# Redesigning a nanobody against a WIF domain-containing protein

Target, a WIF domain-containing protein from Neoptera (possibly just one domain of it): MQCIGVAYVNFTWKSGVKKYYYHFDRLQSFDENILESPVISIKTKGRVPRRPKVFSVLLPCSGNSSGIAMFSIGLLLETRKGRALPGTPLRLRLRKECAQRGECF

Starting binder, a 116-residue nanobody (VHH): EVQLVESGGGLVQAGGSLGLSCSASGLSVSDGNNGWYRQAPGKQREFVARINTVGSITYADTVKGRFTISRDNAKNTVYLQMNSLKPEDTAVYYCSSRDKSGNRYWGQGTLVTVSS

Structure prediction before any mutation:
Amino acid sequence: MQCIGVAYVNFTWKSGVKKYYYHFDRLQSFDENILESPVISIKTKGRVPRRPKVFSVLLPCSGNSSGIAMFSIGLLLETRKGRALPGTPLRLRLRKECAQRGECF
Amino acid sequence: EVQLVESGGGLVQAGGSLGLSCSASGLSVSDGNNGWYRQAPGKQREFVARINTVGSITYADTVKGRFTISRDNAKNTVYLQMNSLKPEDTAVYYCSSRDKSGNRYWGQGTLVTVSS
């Protein structure tokens, strides 16, 4: 396999019986020469599904430089009345290593 | 079939301005990362600007304050306004799109030449 597709991470989530709304408010790479901004497979805001559903976060290497880039994803969860749930905004700060020419296309 | 078509390149004097456009077909510019890259003769391609799915914008340090990326979802077009141009901005400029499936697309490039 000469070319490799974009890496991604799957997440499973559900609200259960309560109605919760989500808003991704941060999709950021700290080095665009290594890693593009993360791309979310679903709309950046909406309602959290009642039953378990999967969504993906794509981590696309830019193809310009190799190395390790930090990235950040921010997720706000709210009730129907717009009150933020405790522990939000959730902030994920992670690292992604990109090899030189690690992504084709 | 996805196509990205750049336009707006040309010859401009140092200190001048130039606007680039990238018209997309076969994808929606609102659904992925859209960016501009450039490649000067004899150099590696380098990042210039990106607008992402949440509307956040990032610039290379070398163009920050002089260049502005924007997106018109109704026209399915991404723009790069280049002001205060310098000879070192001379390059072929490429637009790029990354869709939600991870596929990356490039335009054909448009030449920008900045004379002193």

The target site spans strands and loops, mixing acidic Glu32 and Glu36 with hydrophobic Leu27, Val39 and Pro60 and several exposed backbone groups. The nanobody meets it with its three binding loops, CDR1 to CDR3, and part of its framework. Residues are numbered sequentially along each chain, without an antibody numbering scheme.

Every structure here is modelled, and every verdict on binding is a prediction from those models rather than a measurement. Each candidate is compared with the incumbent, the best design so far.

## 1. R98L

Problem: What happens when Arg98 in the binder's CDR3 becomes leucine?

Solution: The candidate is predicted to bind better and becomes the incumbent. Arg98 forms a salt bridge with target Glu36 and a hydrogen bond to the Cys61 backbone. Leucine gives up both but still rests against target Pro60, while binder Asn33 gains packing on Glu36. Although some contacts elsewhere also disappear, a compact hydrophobic side chain seems to suit the surface around Pro60.

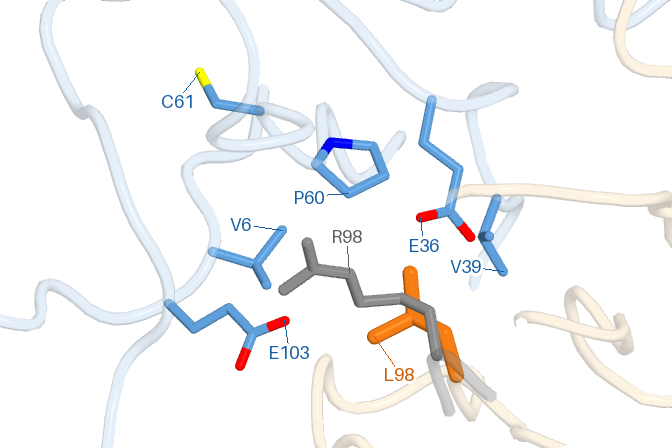
R98L near target Glu36, Pro60 and Cys61, with the old side chain gray, the new one orange and target residues blue. Only one of the repeated predictions is pictured each time, with dashes for its possible hydrogen bonds; the text follows the consensus of the predictions, so the two can differ.

## 2. R50V

Problem: How does valine fare in place of CDR2 Arg50?

Solution: The modelled interaction gets far weaker. Arg50 forms salt bridges with target Glu32 and Glu36, whereas short, uncharged valine only grazes Glu32. New contacts from binder Tyr37 and Phe47 do not compensate, suggesting that this acidic pair needs a positive partner.

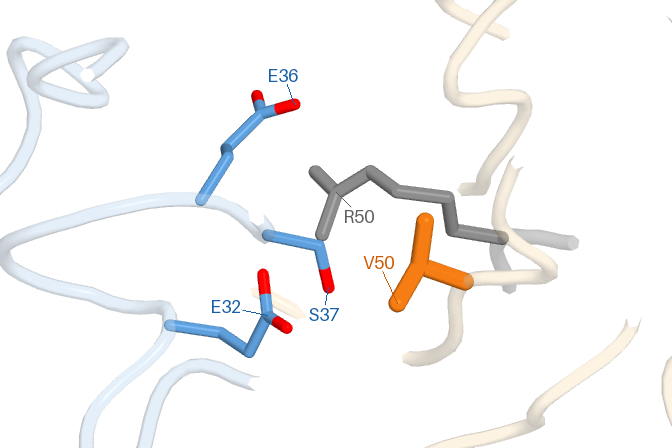
R50V beside target Glu32, Glu36 and Ser37.

## 3. N33Y

Problem: What follows from replacing CDR1 Asn33 with tyrosine?

Solution: This candidate comes out far behind in the prediction. Asn33 hydrogen-bonds to target Glu36 and the backbone of target Ser37. An aromatic ring may be too large for that polar niche, but the tyrosine variant cannot be placed reliably, so its contacts and the explanation remain uncertain.

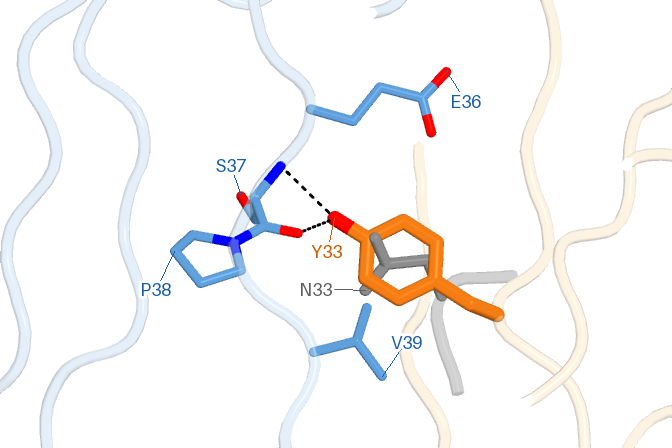
N33Y with target Glu36, Ser37, Pro38 and Val39.

## 4. K100I

Problem: What is the effect of turning CDR3 Lys100 into isoleucine?

Solution: Predicted binding is about the same, and the incumbent stays. Lysine lies along target Val39 to Ile42 and hydrogen-bonds to the Ile42 backbone. Isoleucine covers Val39 to Ser41, while its backbone and that of binder Ser101 bond to target Tyr8. The gains and losses appear to cancel.

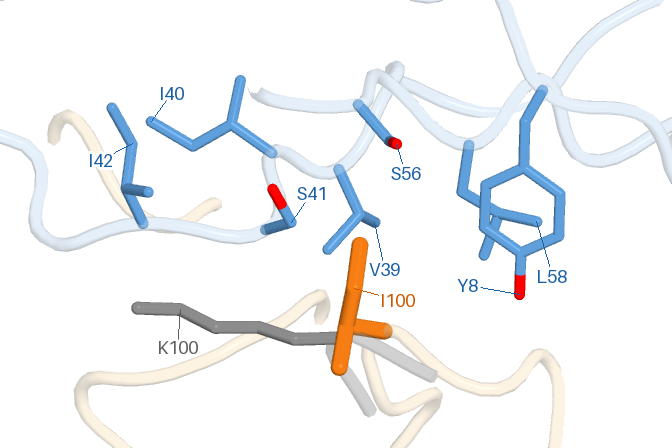
K100I with target Tyr8 and the stretch from Val39 to Ile42.

## 5. K100A

Problem: What if the same Lys100 becomes alanine?

Solution: The change is predicted to boost binding and is carried forward with R98L. Of lysine's contacts, alanine keeps only target Ser41, but binder Leu98 now reaches target Leu58. Since bulky isoleucine offers no advantage, small size may be what helps, letting CDR3 settle against the target.

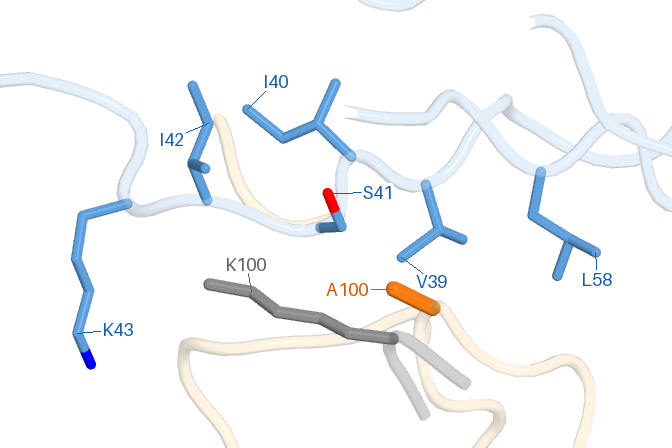
K100A near target Val39, Ser41, Ile42 and Leu58.

## 6. T53Q

Problem: How does the design respond to glutamine in place of CDR2 Thr53?

Solution: The modelled interface improves, so T53Q joins the incumbent. Threonine scarcely reaches target Leu27 and Thr44. The longer glutamine lies against target Leu27 and Val39 and hydrogen-bonds to the Ile40 backbone, while binder Asn52 adds a bond to target Ser37. Extra reach ending in a polar amide probably explains the gain.

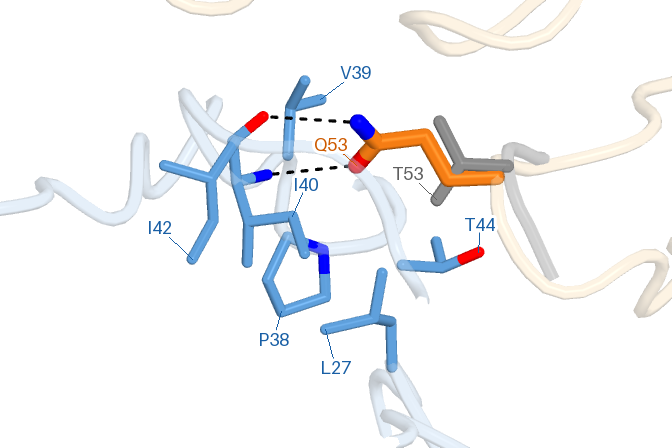
T53Q among target Leu27, Val39, Ile40 and Thr44.

## 7. D31E

Problem: What does lengthening CDR1 Asp31 to glutamate do?

Solution: The prediction hardly moves, and Asp31 stays. Either acid forms a salt bridge with target Lys43. The added length seems to offer little, even though binder Asn33 gains packing against target Glu36.

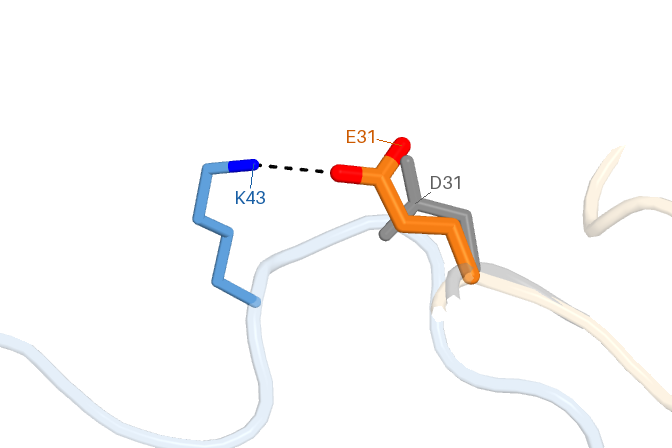
D31E next to target Lys43.

## 8. L98I

Problem: How does isoleucine compare with its isomer, Leu98, in CDR3?

Solution: It is predicted to bind worse, so leucine remains. Leu98 touches both Leu58 and Pro60 on the target, while isoleucine retains only Pro60. Binder Val54 also loses target Phe24, and binder Ser101 loses its bond to target Tyr8. Branching closer to the backbone may fit this surface less well and shift the binder.

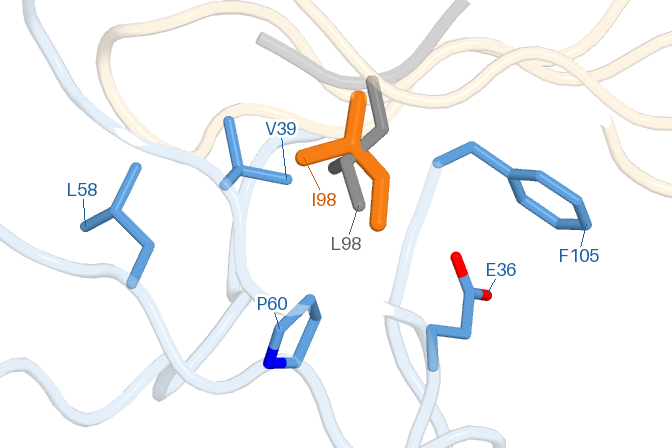
L98I near target Val39, Leu58 and Pro60.

## 9. V54Y

Problem: What results when CDR2 Val54 becomes tyrosine?

Solution: The modelled interface deteriorates. Valine nestles against target Phe24, Asp25, Arg26, Leu27 and Thr44, but tyrosine keeps only Phe24 and Asp25. Neighbouring binder Gln53 also trades its packing on target Leu27 for Ile40. The ring is probably too large to sit where valine does.

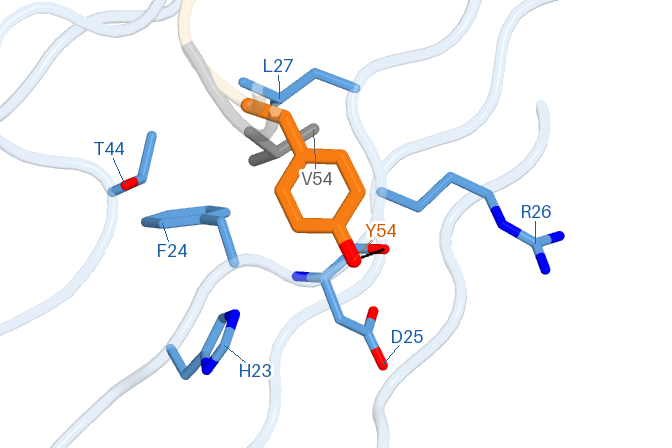
V54Y with target Phe24 through Leu27 and Thr44.

## 10. V54L

Problem: Where does a candidate with leucine in place of Val54 stand?

Solution: It comes out roughly level in the prediction, and valine is kept. Leucine meets the same target residues. Binder Asn33 gains contact with target Val39, while binder Gln53 loses target Leu27. The patch apparently accepts a slightly larger aliphatic group without rewarding it.

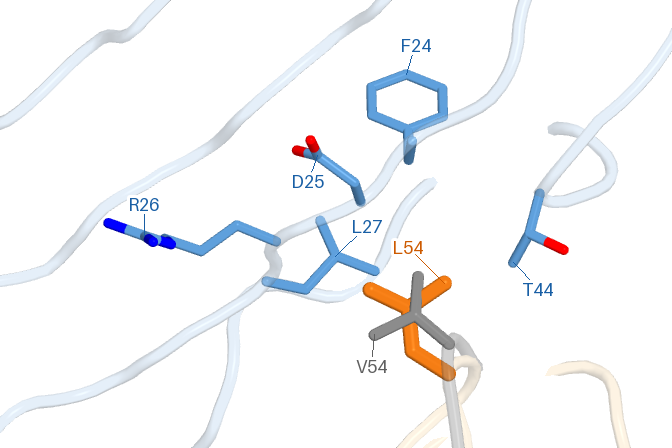
V54L with target Phe24, Asp25, Arg26, Leu27 and Thr44.

## 11. R50K

Problem: What happens with lysine in place of CDR2 Arg50?

Solution: Modelled binding is essentially unchanged, and Arg50 stays. Lysine preserves the salt bridges to target Glu32 and Glu36, although binder Asn33 loses its bond to Glu36 and binder Thr58 its contact with Glu32. Set beside R50V, this suggests that a long, positive side chain matters more than arginine itself.

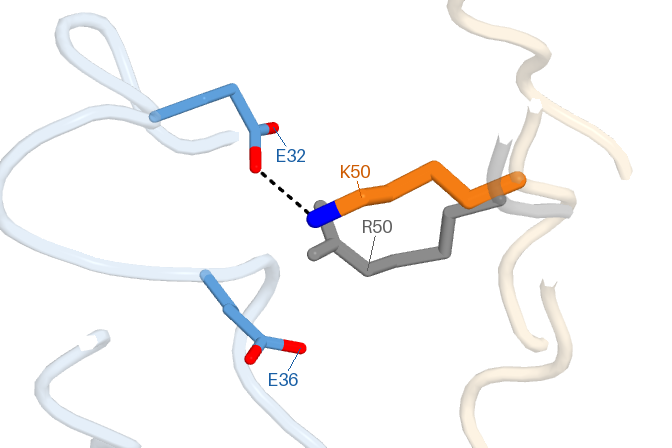
R50K beside target Glu32 and Glu36.

## 12. D99M

Problem: What comes of exchanging CDR3 Asp99 for methionine?

Solution: The candidate is predicted to bind about as well and is not adopted. Both side chains only brush target Val39 and Leu58. With so little contact, the choice between an acidic and a hydrophobic group seems unimportant.

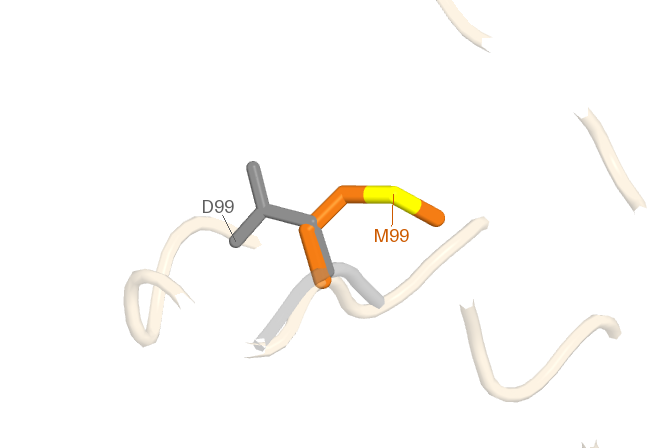
D99M, with no target residue close enough to be drawn.

## 13. S101P

Problem: How does proline fare in place of CDR3 Ser101?

Solution: The modelled interaction holds steady, and serine remains. This position hydrogen-bonds to target Tyr8 through its backbone, and proline keeps that bond. The loop appears to accommodate the rigid ring without benefiting from it.

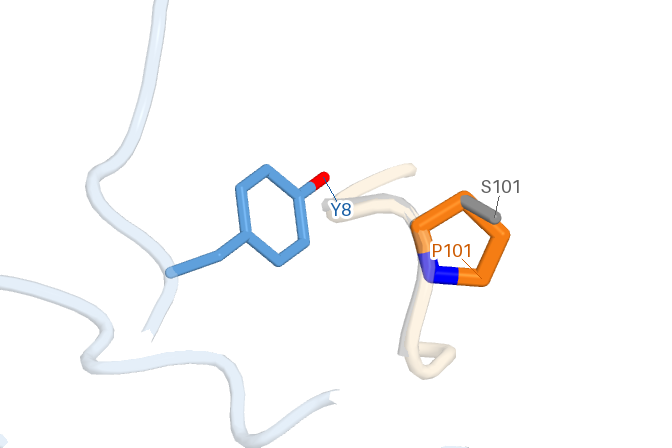
S101P next to target Tyr8.

## 14. S101E

Problem: What if Ser101 becomes glutamate?

Solution: Little changes in the prediction, so the incumbent stands. Glutamate makes no lasting target contact. The backbone bond to target Tyr8 disappears, as does the bond from binder Asn52 to target Ser37, which suggests that neither is essential.

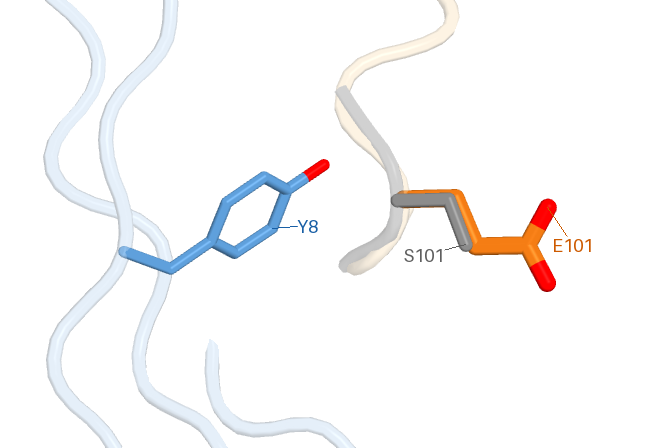
S101E shown with target Tyr8.

## 15. D31M

Problem: What is the effect of methionine in place of CDR1 Asp31?

Solution: Predicted binding stays about level, and the change is set aside. The salt bridge to target Lys43 gives way to packing against target Ile42 and Lys43. Methionine's flexible, nonpolar chain plausibly makes up for the lost charge pair.

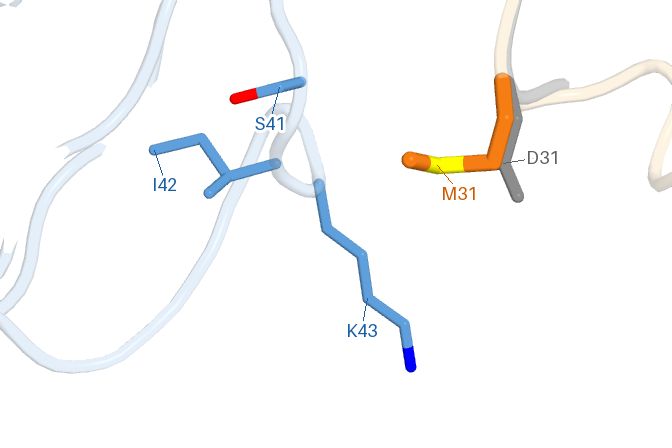
D31M near target Ser41, Ile42 and Lys43.

## 16. V54D

Problem: How does aspartate compare with Val54 in CDR2?

Solution: This change is predicted to diminish binding. Aspartate touches target Leu27 and hydrogen-bonds to its backbone, but abandons the rest of valine's patch, and binder Asn52 loses its own bond to that backbone. Together with the tyrosine and leucine results, this points to a preference for moderate size and nonpolar character.

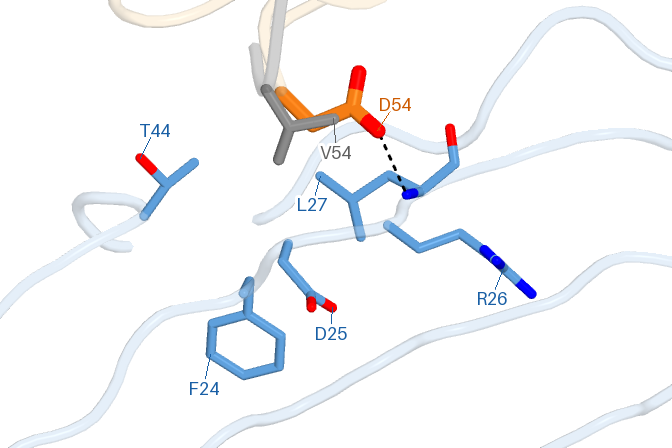
V54D with target Phe24, Asp25, Leu27 and Thr44.

## 17. R104S

Problem: What follows when CDR3 Arg104 becomes serine?

Solution: The candidate roughly ties in the prediction, leaving the incumbent in place. Arginine's salt bridge to target Glu36 is lost, and serine finds no stable partner on the target. That bridge seems dispensable, perhaps because binder Arg50 also pairs with Glu36.

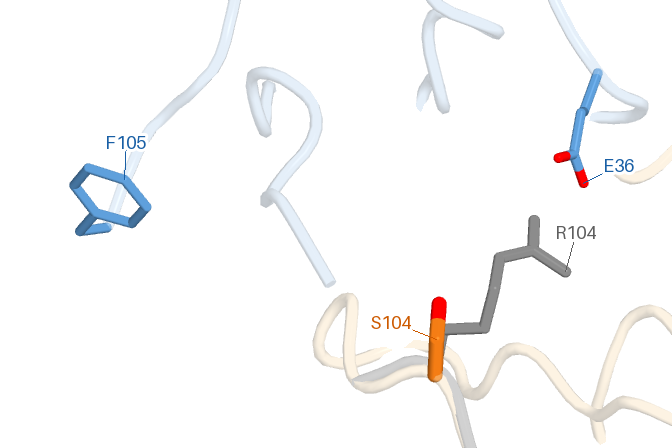
R104S with target Glu36 and Phe105.

## 18. R104L

Problem: What does leucine do in place of Arg104?

Solution: The modelled interaction gets weaker, and arginine stays. Like serine, leucine loses the bridge to target Glu36 and has no persistent target contact, so the missing bridge alone cannot be the reason. Binder Ser101 also loses its bond to target Tyr8, but S101E tolerates that loss. The contacts leave this result unexplained.

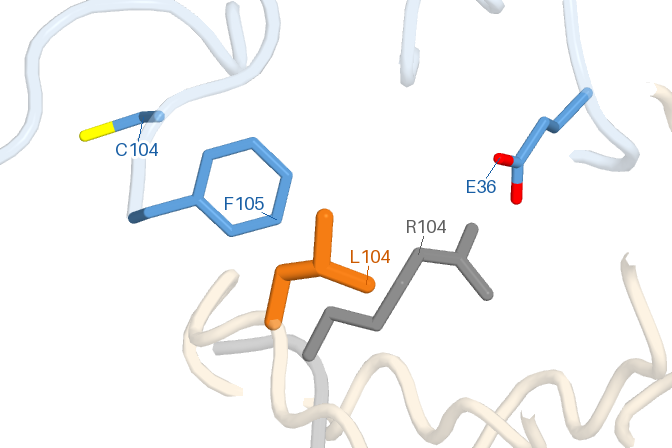
R104L with target Glu36, Cys104 and Phe105.

## The resulting design

The best design overall carries T53Q+R98L+K100A. It is predicted to bind far better than the starting nanobody, and its interface is modelled with confidence.

Final sequence: EVQLVESGGGLVQAGGSLGLSCSASGLSVSDGNNGWYRQAPGKQREFVARINQVGSITYADTVKGRFTISRDNAKNTVYLQMNSLKPEDTAVYYCSSLDASGNRYWGQGTLVTVSS

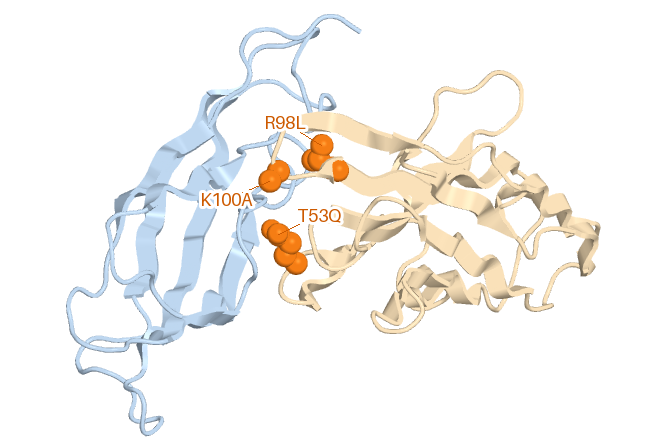
The whole final complex, with the target pale blue, the binder pale orange and the side chains of T53Q+R98L+K100A as orange spheres.

## What this target wants from a binder

The predictions favor a long, positive side chain at binder position 50, either arginine or lysine, facing target Glu32 and Glu36. Nearby, they favor keeping the small, polar Asn33, though its only comparison is an uncertainly placed tyrosine.

In CDR2, they favor glutamine at 53, which reaches target Leu27, Val39 and the Ile40 backbone, and valine or leucine at 54 against target Phe24 to Leu27 and Thr44. In CDR3, they favor leucine at 98 against target Leu58 and Pro60, with a small alanine at 100. Binder positions 31, 99 and 101 tolerate the replacements tried, and 104 accepts arginine or serine.

The predictions argue most strongly against valine at 50 and tyrosine at 33. They also disfavor tyrosine or aspartate at 54, isoleucine at 98 and leucine at 104. Overall, they favor a binder that answers the target's acidic pair with positive charge and fits the neighbouring nonpolar surfaces with side chains of matching size and shape.